Client: The target is an IclR-ED domain-containing protein from bacteria: MALYSRVGSVFPYLHAVSVGKVYLSLMSEEKRHQVIQKIGLPAITKYTITDPETLEAELMQTKTCCFGFEDQELREGVRRIADPIFNFSGKHVGCIGMSASIFNFDLKDKKKYGEMVANAARKTSADMGYQSNNGPA

The starting nanobody is: QVQLAESGGGLVQPGGSLRLSCSASGGIDGIDIMGWYRQAPGKQRELVASIPLIGIPTTNYADSVKGRFTISRDNVEKRVYLEMNNLKPEDTAVYYCNALKNLEDYWGQGTQVTVSS

A model of the two together, with the target as the first chain:
């Protein structure tokens, strides 16, 4: 697993990377639309989400499930998961992520790996003094 | 803090050309994308063109300027240019340089472009 403390490490393709989807899902709707207008939704692979309505639905899933997921959207053959980390004041300060080849990450295991990364992110946030809501572990 | 300086504005006849330049200084490491916005009197500021400074340089243009304006970059100097060709009276506006760093916008003071016959 890797720590991502700065958005610049995944810019400019926020829509195509798991960490970027976490950042986009946590923005206000107004800020998100401004950022998307500036960067666009370029197709990087044939799997990249390039339709704004499809992306919005994906970001609602990201917010609801508490992890970002990318299925070959930046690089063919690679899947990634990311979860936000928060500090003691409740501010989003980065992400914990994992990447794997599609040979080591079967889609049927998405929820299992998502929960594993979410648990690591919660532990990191707790170490930073974050008092999480009462959501499931 | 990022500071942006624009130059190259002025008065030009319709069909003419101008080249705007913007340089960034102060805290320039970590700028992700730069671009140009414009604001005509009584109108909202609108995106003209943008170019990433990292990754693949996927440019974006407003539909009203496609084929006439070209954005380019110098990543070493953190400088962007806007080549404006076939200018029209409706291109008259104050043009602002913009930089996005860690999802925070930074703005220049603006440079006036006036297209008048």
């Amino acid at each position: 697993m890797a720590l991502y403390s700065r958005v610049g490490s995944v810019f400019p393709y926020l829509h195509a990377v798991s960490v970027g989807k976490v950042y986009l899902s946590l923005m206000s709707e107004e800020k998100r639309h401004q950022v998307i207008q500036k960067i666009g939704l370029p197709a990087i692979t044939k799997y990249t989400i390039t339709d704004p309505e499809t992306l919005e639905a994906e970001l609602m899933q990201t917010k609801t499930c508490c992890f970002g997921f990318e299925d070959q959207e930046l690089r063919e053959g690679v899947r990634r998961i990311a979860d936000p980390i928060f500090n003691f004041s409740g501010k989003h300060v980065g992400c914990i992520g994992m990447s794997a080849s599609i040979f080591n990450f079967d889609l049927k295991d998405k929820k299992k790996y998502g929960e594993m990364v979410a648990n690591a992110a919660r532990k990191t946030s707790a170490d930073m003094g974050y008092q999480s809501n009462n959501g499931p572990a | 803090q990022v500071q942006l300086a624009e130059s190259g504005g002025g008065l030009v006849q319709p069909g003419g050309s101008l080249r705007l330049s913007c340089s960034a200084s102060g805290g320039i490491d970590g700028i992700d994308i730069m671009g140009w916005y414009r604001q005509a009197p009584g109108k909202q500021r609108e995106l003209v063109a943008s170019i990433p400074l990292i990754g693949i340089p996927t440019t974006n243009y407003a539909d009203s300027v496609k084929g006439r304006f070209t954005i380019s970059r110098d990543n070493v100097e953190k400088r962007v240019y806007l080549e404006m060709n076939n200018l029209k009276p409706e291109d008259t506006a104050v043009y602002y340089c913009n930089a996005l760093k860690n999802l925070e916008d930074y703005w220049g003071q603006g440079t006036q472009v006036t297209v008048s016959s």

Consultant: All structures and outcomes here are computed, and none has been checked by experiment.

Client: Numbering sequentially along the nanobody, what happens to binding with phenylalanine in place of Asn102 and leucine in place of Glu104?

Consultant: It likely drops sharply. In the binder's CDR3, Asn102 only grazes target Val7, and Glu104 has no lasting contact. The mutant has no reliable pose, so the contacts cannot explain why these greasier side chains fare badly.

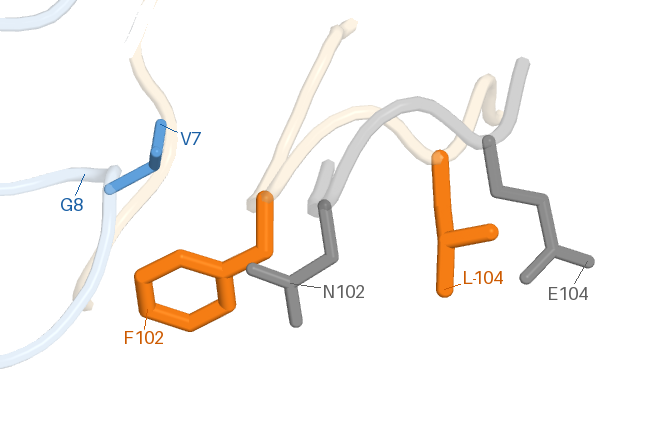
Phenylalanine 102 and leucine 104 near target Val7 and Gly8, with old side chains gray, new ones orange and target residues blue. Here and below, any dashes link polar atoms that lie close in one sampled model; the text follows the consensus of the predictions, so the two can differ.

Client: Is affinity gained or lost with leucine in place of Pro52, glutamate in place of Ile56 and phenylalanine in place of Leu100?

Consultant: Much is lost, by prediction. Binder Pro52 rests on target Pro12, binder Ile56 brushes target Tyr13, and binder Leu100 lies against target Phe11 and Lys38. With all three changed, no convincing complex emerges, and no single edit can be blamed.

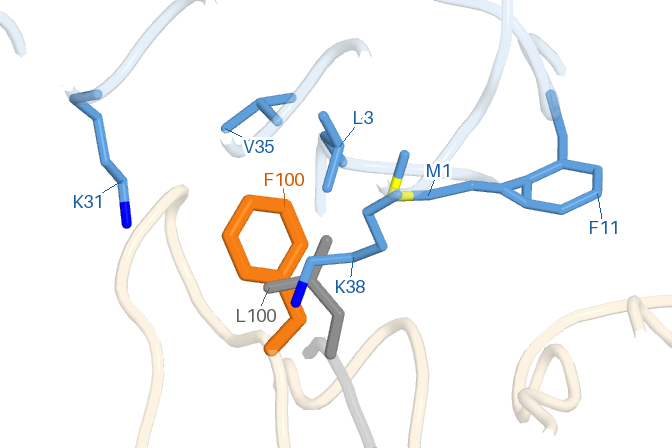
Phenylalanine 100 with target Phe11, Val35 and Lys38.

Client: Tighter, looser or the same with isoleucine in place of Pro52, leucine in place of Ile56 and proline in place of Asp105?

Consultant: Far looser in the model, with no dependable pose. Besides altering two CDR2 positions, this removes the CDR3 carboxylate that forms salt bridges with target Lys31 and Lys38. Losing that charge pairing is a plausible cause, though not an isolated one.

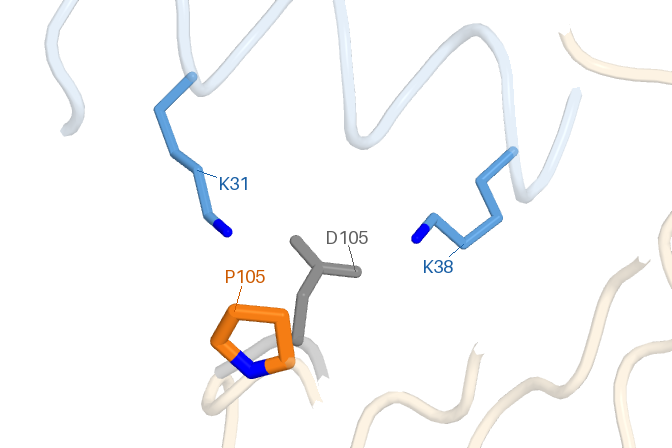
Proline 105, laid onto the earlier pose, beside target Lys31 and Lys38.

Client: Does the binder attach better with asparagine in place of Glu104?

Consultant: No, it is predicted to attach less well, and its placement becomes uncertain. Binder Glu104 has no stable partner, so contacts do not explain this. Its negative charge may help near a lysine-bearing surface.

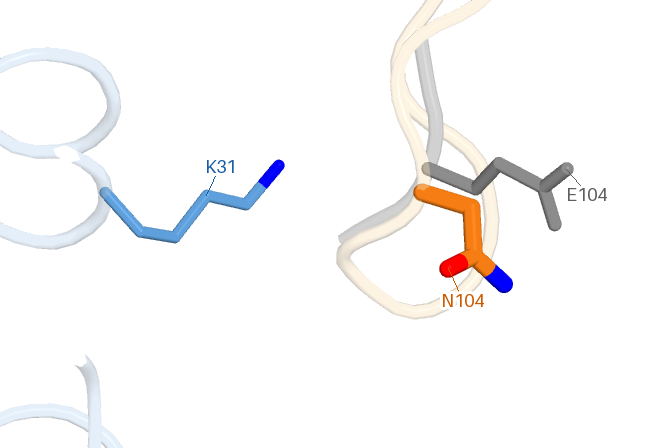
Asparagine 104 and target Lys31.

Client: Are phenylalanine in place of Ser50 and proline in place of Leu103 tolerated?

Consultant: No, predicted affinity falls steeply and no clear pose remains. Binder Ser50 hydrogen-bonds to the backbone of target Lys38. Binder Leu103 nestles against target Val7, Tyr23 and Met27, while its backbone bonds to target Lys31. Phenylalanine lacks the hydroxyl, and proline shortens the side chain and constrains the loop, so either could hurt.

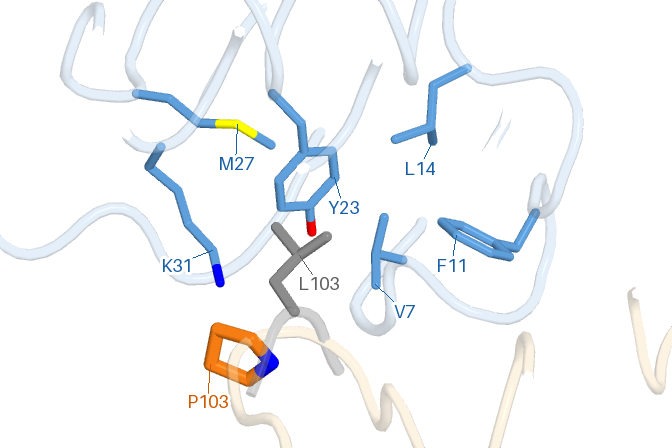
Proline 103, laid onto the earlier pose, among target Val7, Tyr23, Met27 and Lys31.

Client: What happens with aspartate in place of Ser50, leucine in place of Pro52 and arginine in place of Ile56?

Consultant: Binding likely falls a long way, and the model cannot place the binder confidently. These CDR2 positions originally meet target Lys38, Pro12 and Tyr13, respectively. Aspartate might seem suited to a lysine, but the serine's bond is to the backbone, where a carboxylate could be a poor substitute.

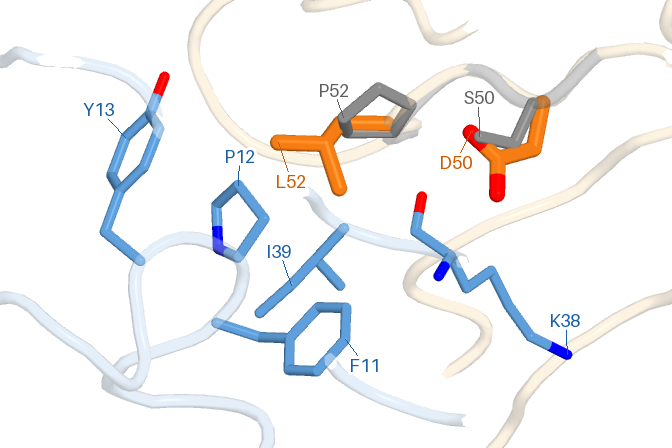
Aspartate 50 and leucine 52, laid onto the earlier pose, near target Pro12, Tyr13 and Lys38.

Client: Does leucine in place of Ser50 gain or lose affinity?

Consultant: It loses heavily in the prediction, leaving no trustworthy pose. This edit comes alone, and leucine cannot keep the side-chain hydrogen bond to target Lys38's backbone. Together with the phenylalanine and aspartate mutants, it suggests the position needs a small, uncharged hydrogen-bond donor.

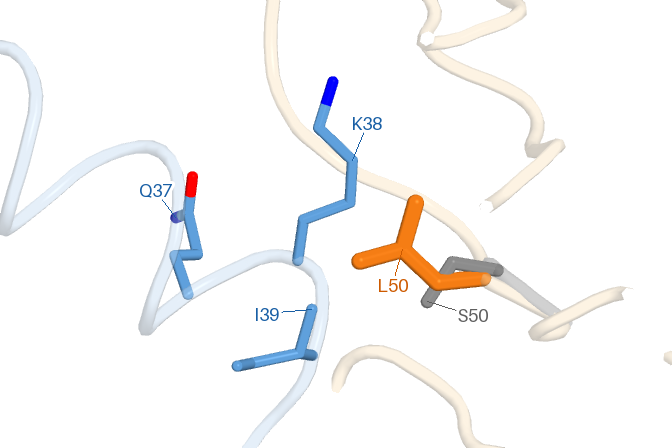
Leucine 50, laid onto the earlier pose, beside target Gln37, Lys38 and Ile39.

Client: What is the verdict on tyrosine in place of Asp32, serine in place of Asn98 and glycine in place of Asp105?

Consultant: Much looser, as modelled, without a settled pose. Asp32 in CDR1 leans on target Phe11. In CDR3, Asn98 hydrogen-bonds to target Lys38 and Asp105 pairs with its charge. Changing two partners of that lysine at once may be the problem, although the tyrosine could contribute.

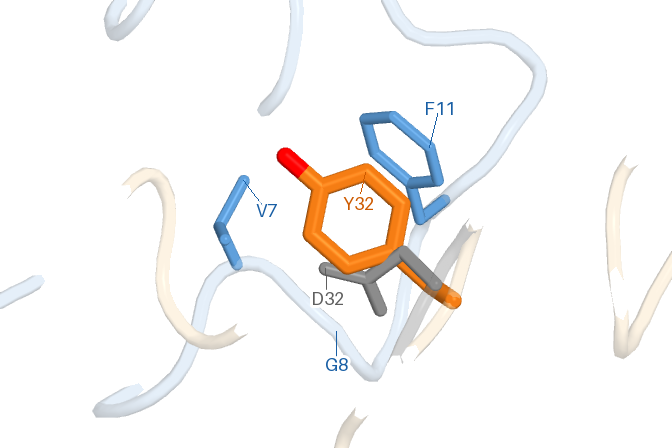
Tyrosine 32, laid onto the earlier pose, near target Val7, Gly8 and Phe11.

Client: Is attachment better with leucine in place of Pro52, alanine in place of Ile54 and tyrosine in place of Asn102?

Consultant: No, it is expected to be far poorer. The original residues touch target Pro12, Phe11 and, faintly, Val7. The mutant gives no credible arrangement to compare, so the cause is unresolved. The starting nanobody remains the working design.

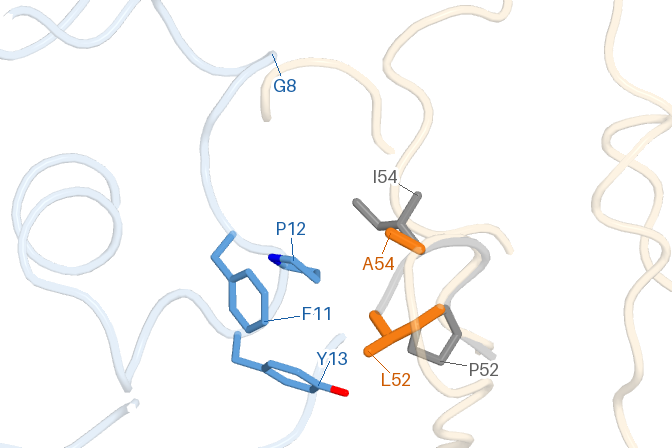
Leucine 52 and alanine 54 with target Phe11, Pro12 and Tyr13.

Client: Is lysine in place of Ile54 tolerated?

Consultant: Yes, and predicted affinity even improves, making this the working design. The CDR2 isoleucine sits against target Phe11, whereas the lysine merely skims target Gly8 and Pro12. Those contacts do not account for the gain. Perhaps a flexible, charged side chain is more comfortable at a partly exposed edge.

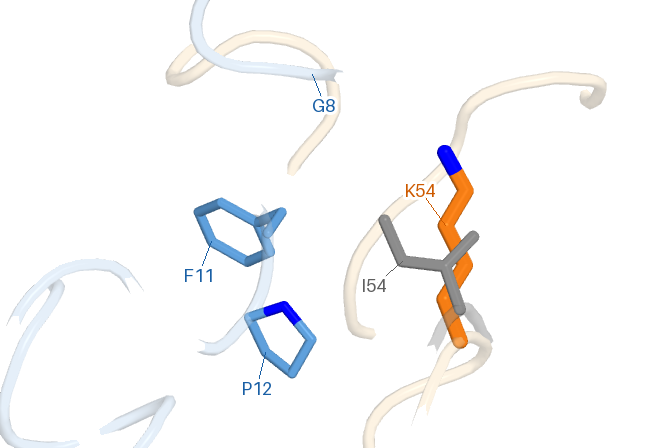
Lysine 54 near target Gly8, Phe11 and Pro12.

Client: What happens to binding with proline in place of Ile33, isoleucine in place of Leu100 and leucine in place of Asp105?

Consultant: It likely declines severely, with no reliable complex. Ile33 in CDR1 spans target Phe11, Lys38 and Ile39, and binder Leu100 also touches that phenylalanine. Reshaping this packing while removing the salt bridges to target Lys31 and Lys38 probably disturbs too much at once.

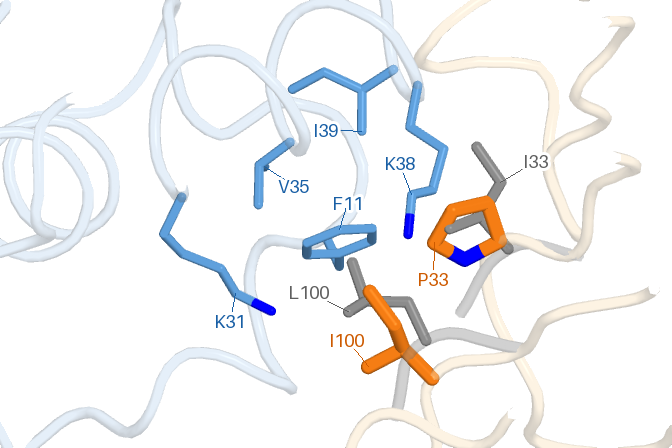
Proline 33 and isoleucine 100, laid onto the earlier pose, with target Phe11, Lys38 and Ile39.

Client: Is affinity gained or lost with aspartate in place of Ser50, tryptophan in place of Pro52 and histidine in place of Leu103?

Consultant: The prediction is a large loss, and the pose is uncertain. Binder Ser50's bond to target Lys38 goes, and a polar ring replaces the leucine that lies against target Val7, Tyr23 and Met27. Either might suffice, so this says little about tryptophan opposite target Pro12.

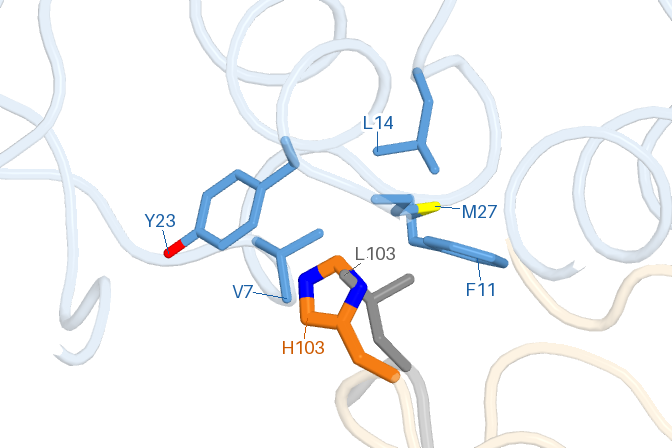
Histidine 103, laid onto the earlier pose, among target Val7, Tyr23 and Met27.

Client: Tighter, looser or unchanged with asparagine in place of Asp32 and glycine in place of Leu103?

Consultant: Predicted to be much looser, with no firm placement. The asparagine keeps roughly the same shape next to target Phe11, but glycine leaves nothing to cover target Val7, Tyr23 and Met27. I suspect that missing hydrophobic contact, though the edits are not separated.

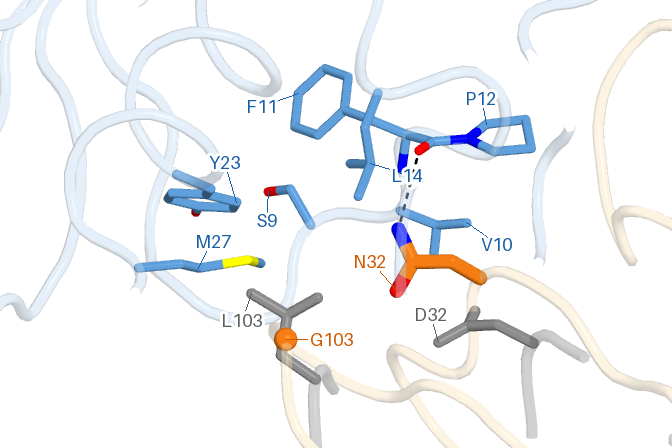
Glycine 103 and asparagine 32 with target Phe11, Pro12, Tyr23 and Met27.

Client: Does it attach better with serine in place of Asp32, proline in place of Ile56 and methionine in place of Leu100?

Consultant: Yes, the model has it attaching better, and all three edits join the working design. Binder position 32 shifts from target Phe11 to Val10 and Pro12, and position 100 from target Phe11 to Val35. Binder Pro56 keeps the packing and backbone hydrogen bond that the isoleucine by now has with target Tyr13.

That tyrosine also gains packing from binder Pro52 and a hydrogen bond from binder Thr58, while binder Asn102 bonds to target Gly8's backbone. The interface seems to resettle, and the credit belongs to the set.

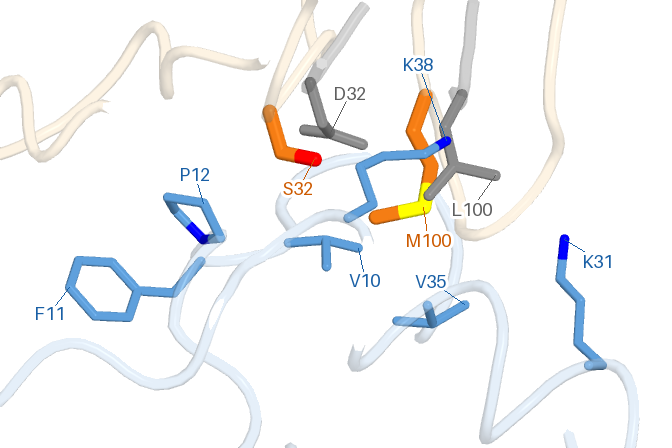
Methionine 100 and serine 32 with target Val10, Phe11, Pro12 and Val35.

Client: Is tryptophan in place of Pro52 tolerated by itself?

Consultant: No, predicted affinity drops. The larger ring keeps contact with target Pro12 and Tyr13, reaches target Ile39 and hydrogen-bonds to its backbone. However, binder Pro56 and Thr58 lose their hydrogen bonds to target Tyr13, and binder Asn102 loses its bond to target Gly8. Those losses apparently outweigh the local gain, so the edit is not kept.

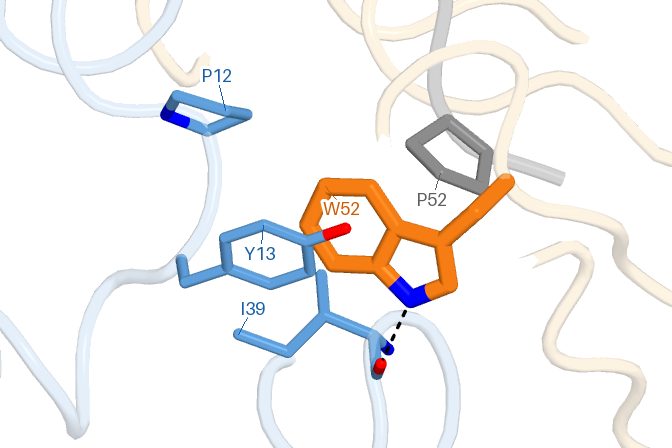
Tryptophan 52 with target Pro12, Tyr13 and Ile39.

Client: What happens with tryptophan in place of Pro52 together with isoleucine in place of Thr58?

Consultant: Binding likely goes up, and this becomes the working design. The tryptophan now covers target Pro12, Tyr13, Ile39 and Pro42, again bonding to the Ile39 backbone. Binder position 58 gives up target Tyr13 but stays on Pro42. Binder Ser32 and Ile33 gain target Phe11, and framework Asn60 trades a backbone bond with target Gln37 for one with Ile39. Binder Pro56 loses its bond to target Tyr13, and binder Met100 leaves target Val35.

Since tryptophan alone does worse, the isoleucine makes the difference in this setting. With the threonine's hydrogen bond already broken by the ring, a nonpolar neighbor may fit better. Isoleucine alone is untested.

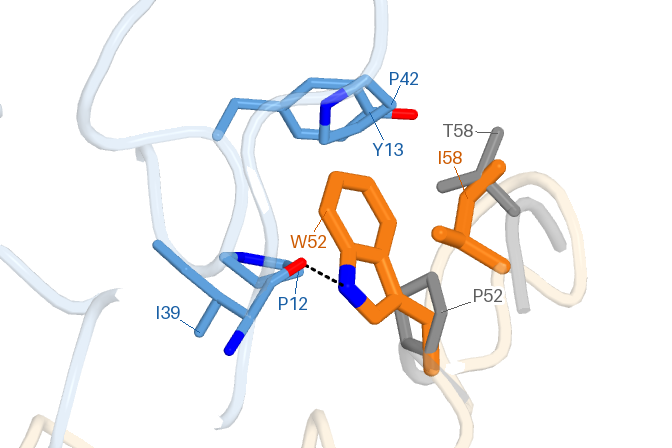
Tryptophan 52 and isoleucine 58 with target Pro12, Tyr13, Ile39 and Pro42.

Client: Is affinity gained or lost with glycine in place of Pro56 and valine in place of Leu103?

Consultant: A great deal is lost, by prediction. Binder Leu103 fits against target Val7, Phe11, Tyr23, Met27 and Val35, while the shorter valine only brushes target Val7, Leu14 and Lys31. Binder position 56 loses just a faint touch on target Tyr13. The valine's short reach looks the likelier cause, though glycine could also loosen CDR2.

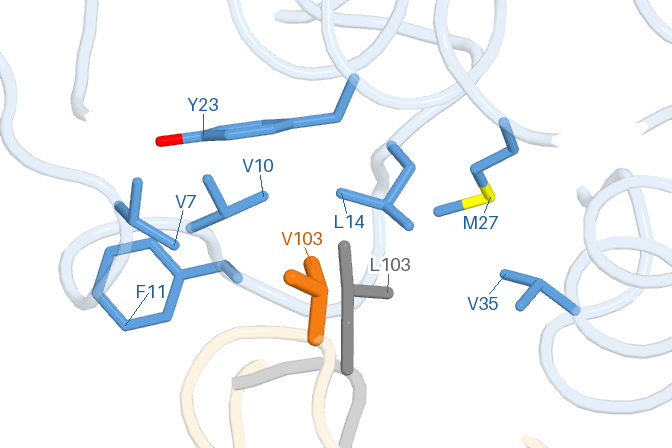
Valine 103 among target Val7, Phe11, Leu14, Tyr23, Met27 and Val35.

Client: Which design is best overall?

Consultant: The one carrying Ser32, Trp52, Lys54, Pro56, Ile58 and Met100. It is predicted to bind far better than the start, with moderate confidence in its interface. Its sequence is: QVQLAESGGGLVQPGGSLRLSCSASGGIDGISIMGWYRQAPGKQRELVASIWLKGPPITNYADSVKGRFTISRDNVEKRVYLEMNNLKPEDTAVYYCNAMKNLEDYWGQGTQVTVSS

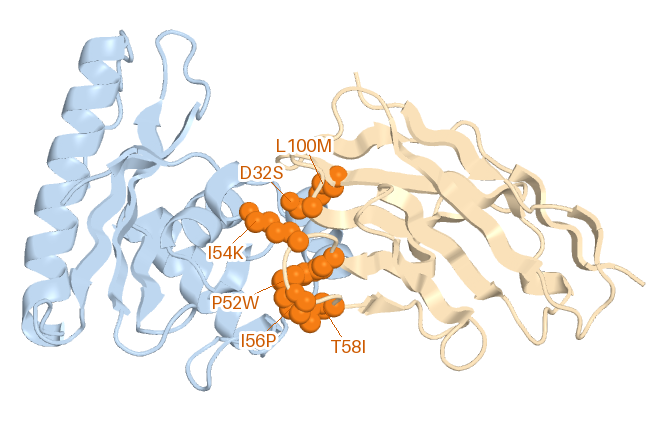
The final complex, with the target pale blue, the binder pale orange and side chains that differ from the start as orange spheres.

Client: What does this target want from a binder?

Consultant: The predictions favor surrounding the target's helical Lys38 with polar partners: binder Asp105 for salt bridges to it and target Lys31, Asn98 and framework Tyr37 for hydrogen bonds, and Ser50 and Asn60 for its backbone.

They also favor hydrophobic cover on either side. Binder Leu103 fills the patch around target Val7, Tyr23 and Met27, while binder Ile33 and Met100 lie across target Phe11 and Lys38. The target's loop residues Pro12, Tyr13 and Pro42 suit tryptophan at binder position 52, when isoleucine at 58 accompanies it. At the edge, lysine does better than isoleucine at 54.

Avoid bulk or charge at binder position 50, and keep Glu104 despite its lack of contacts. Every mutant that replaces Leu103 or Asp105 is also predicted to do far worse, though always alongside other edits, so both are best left in place.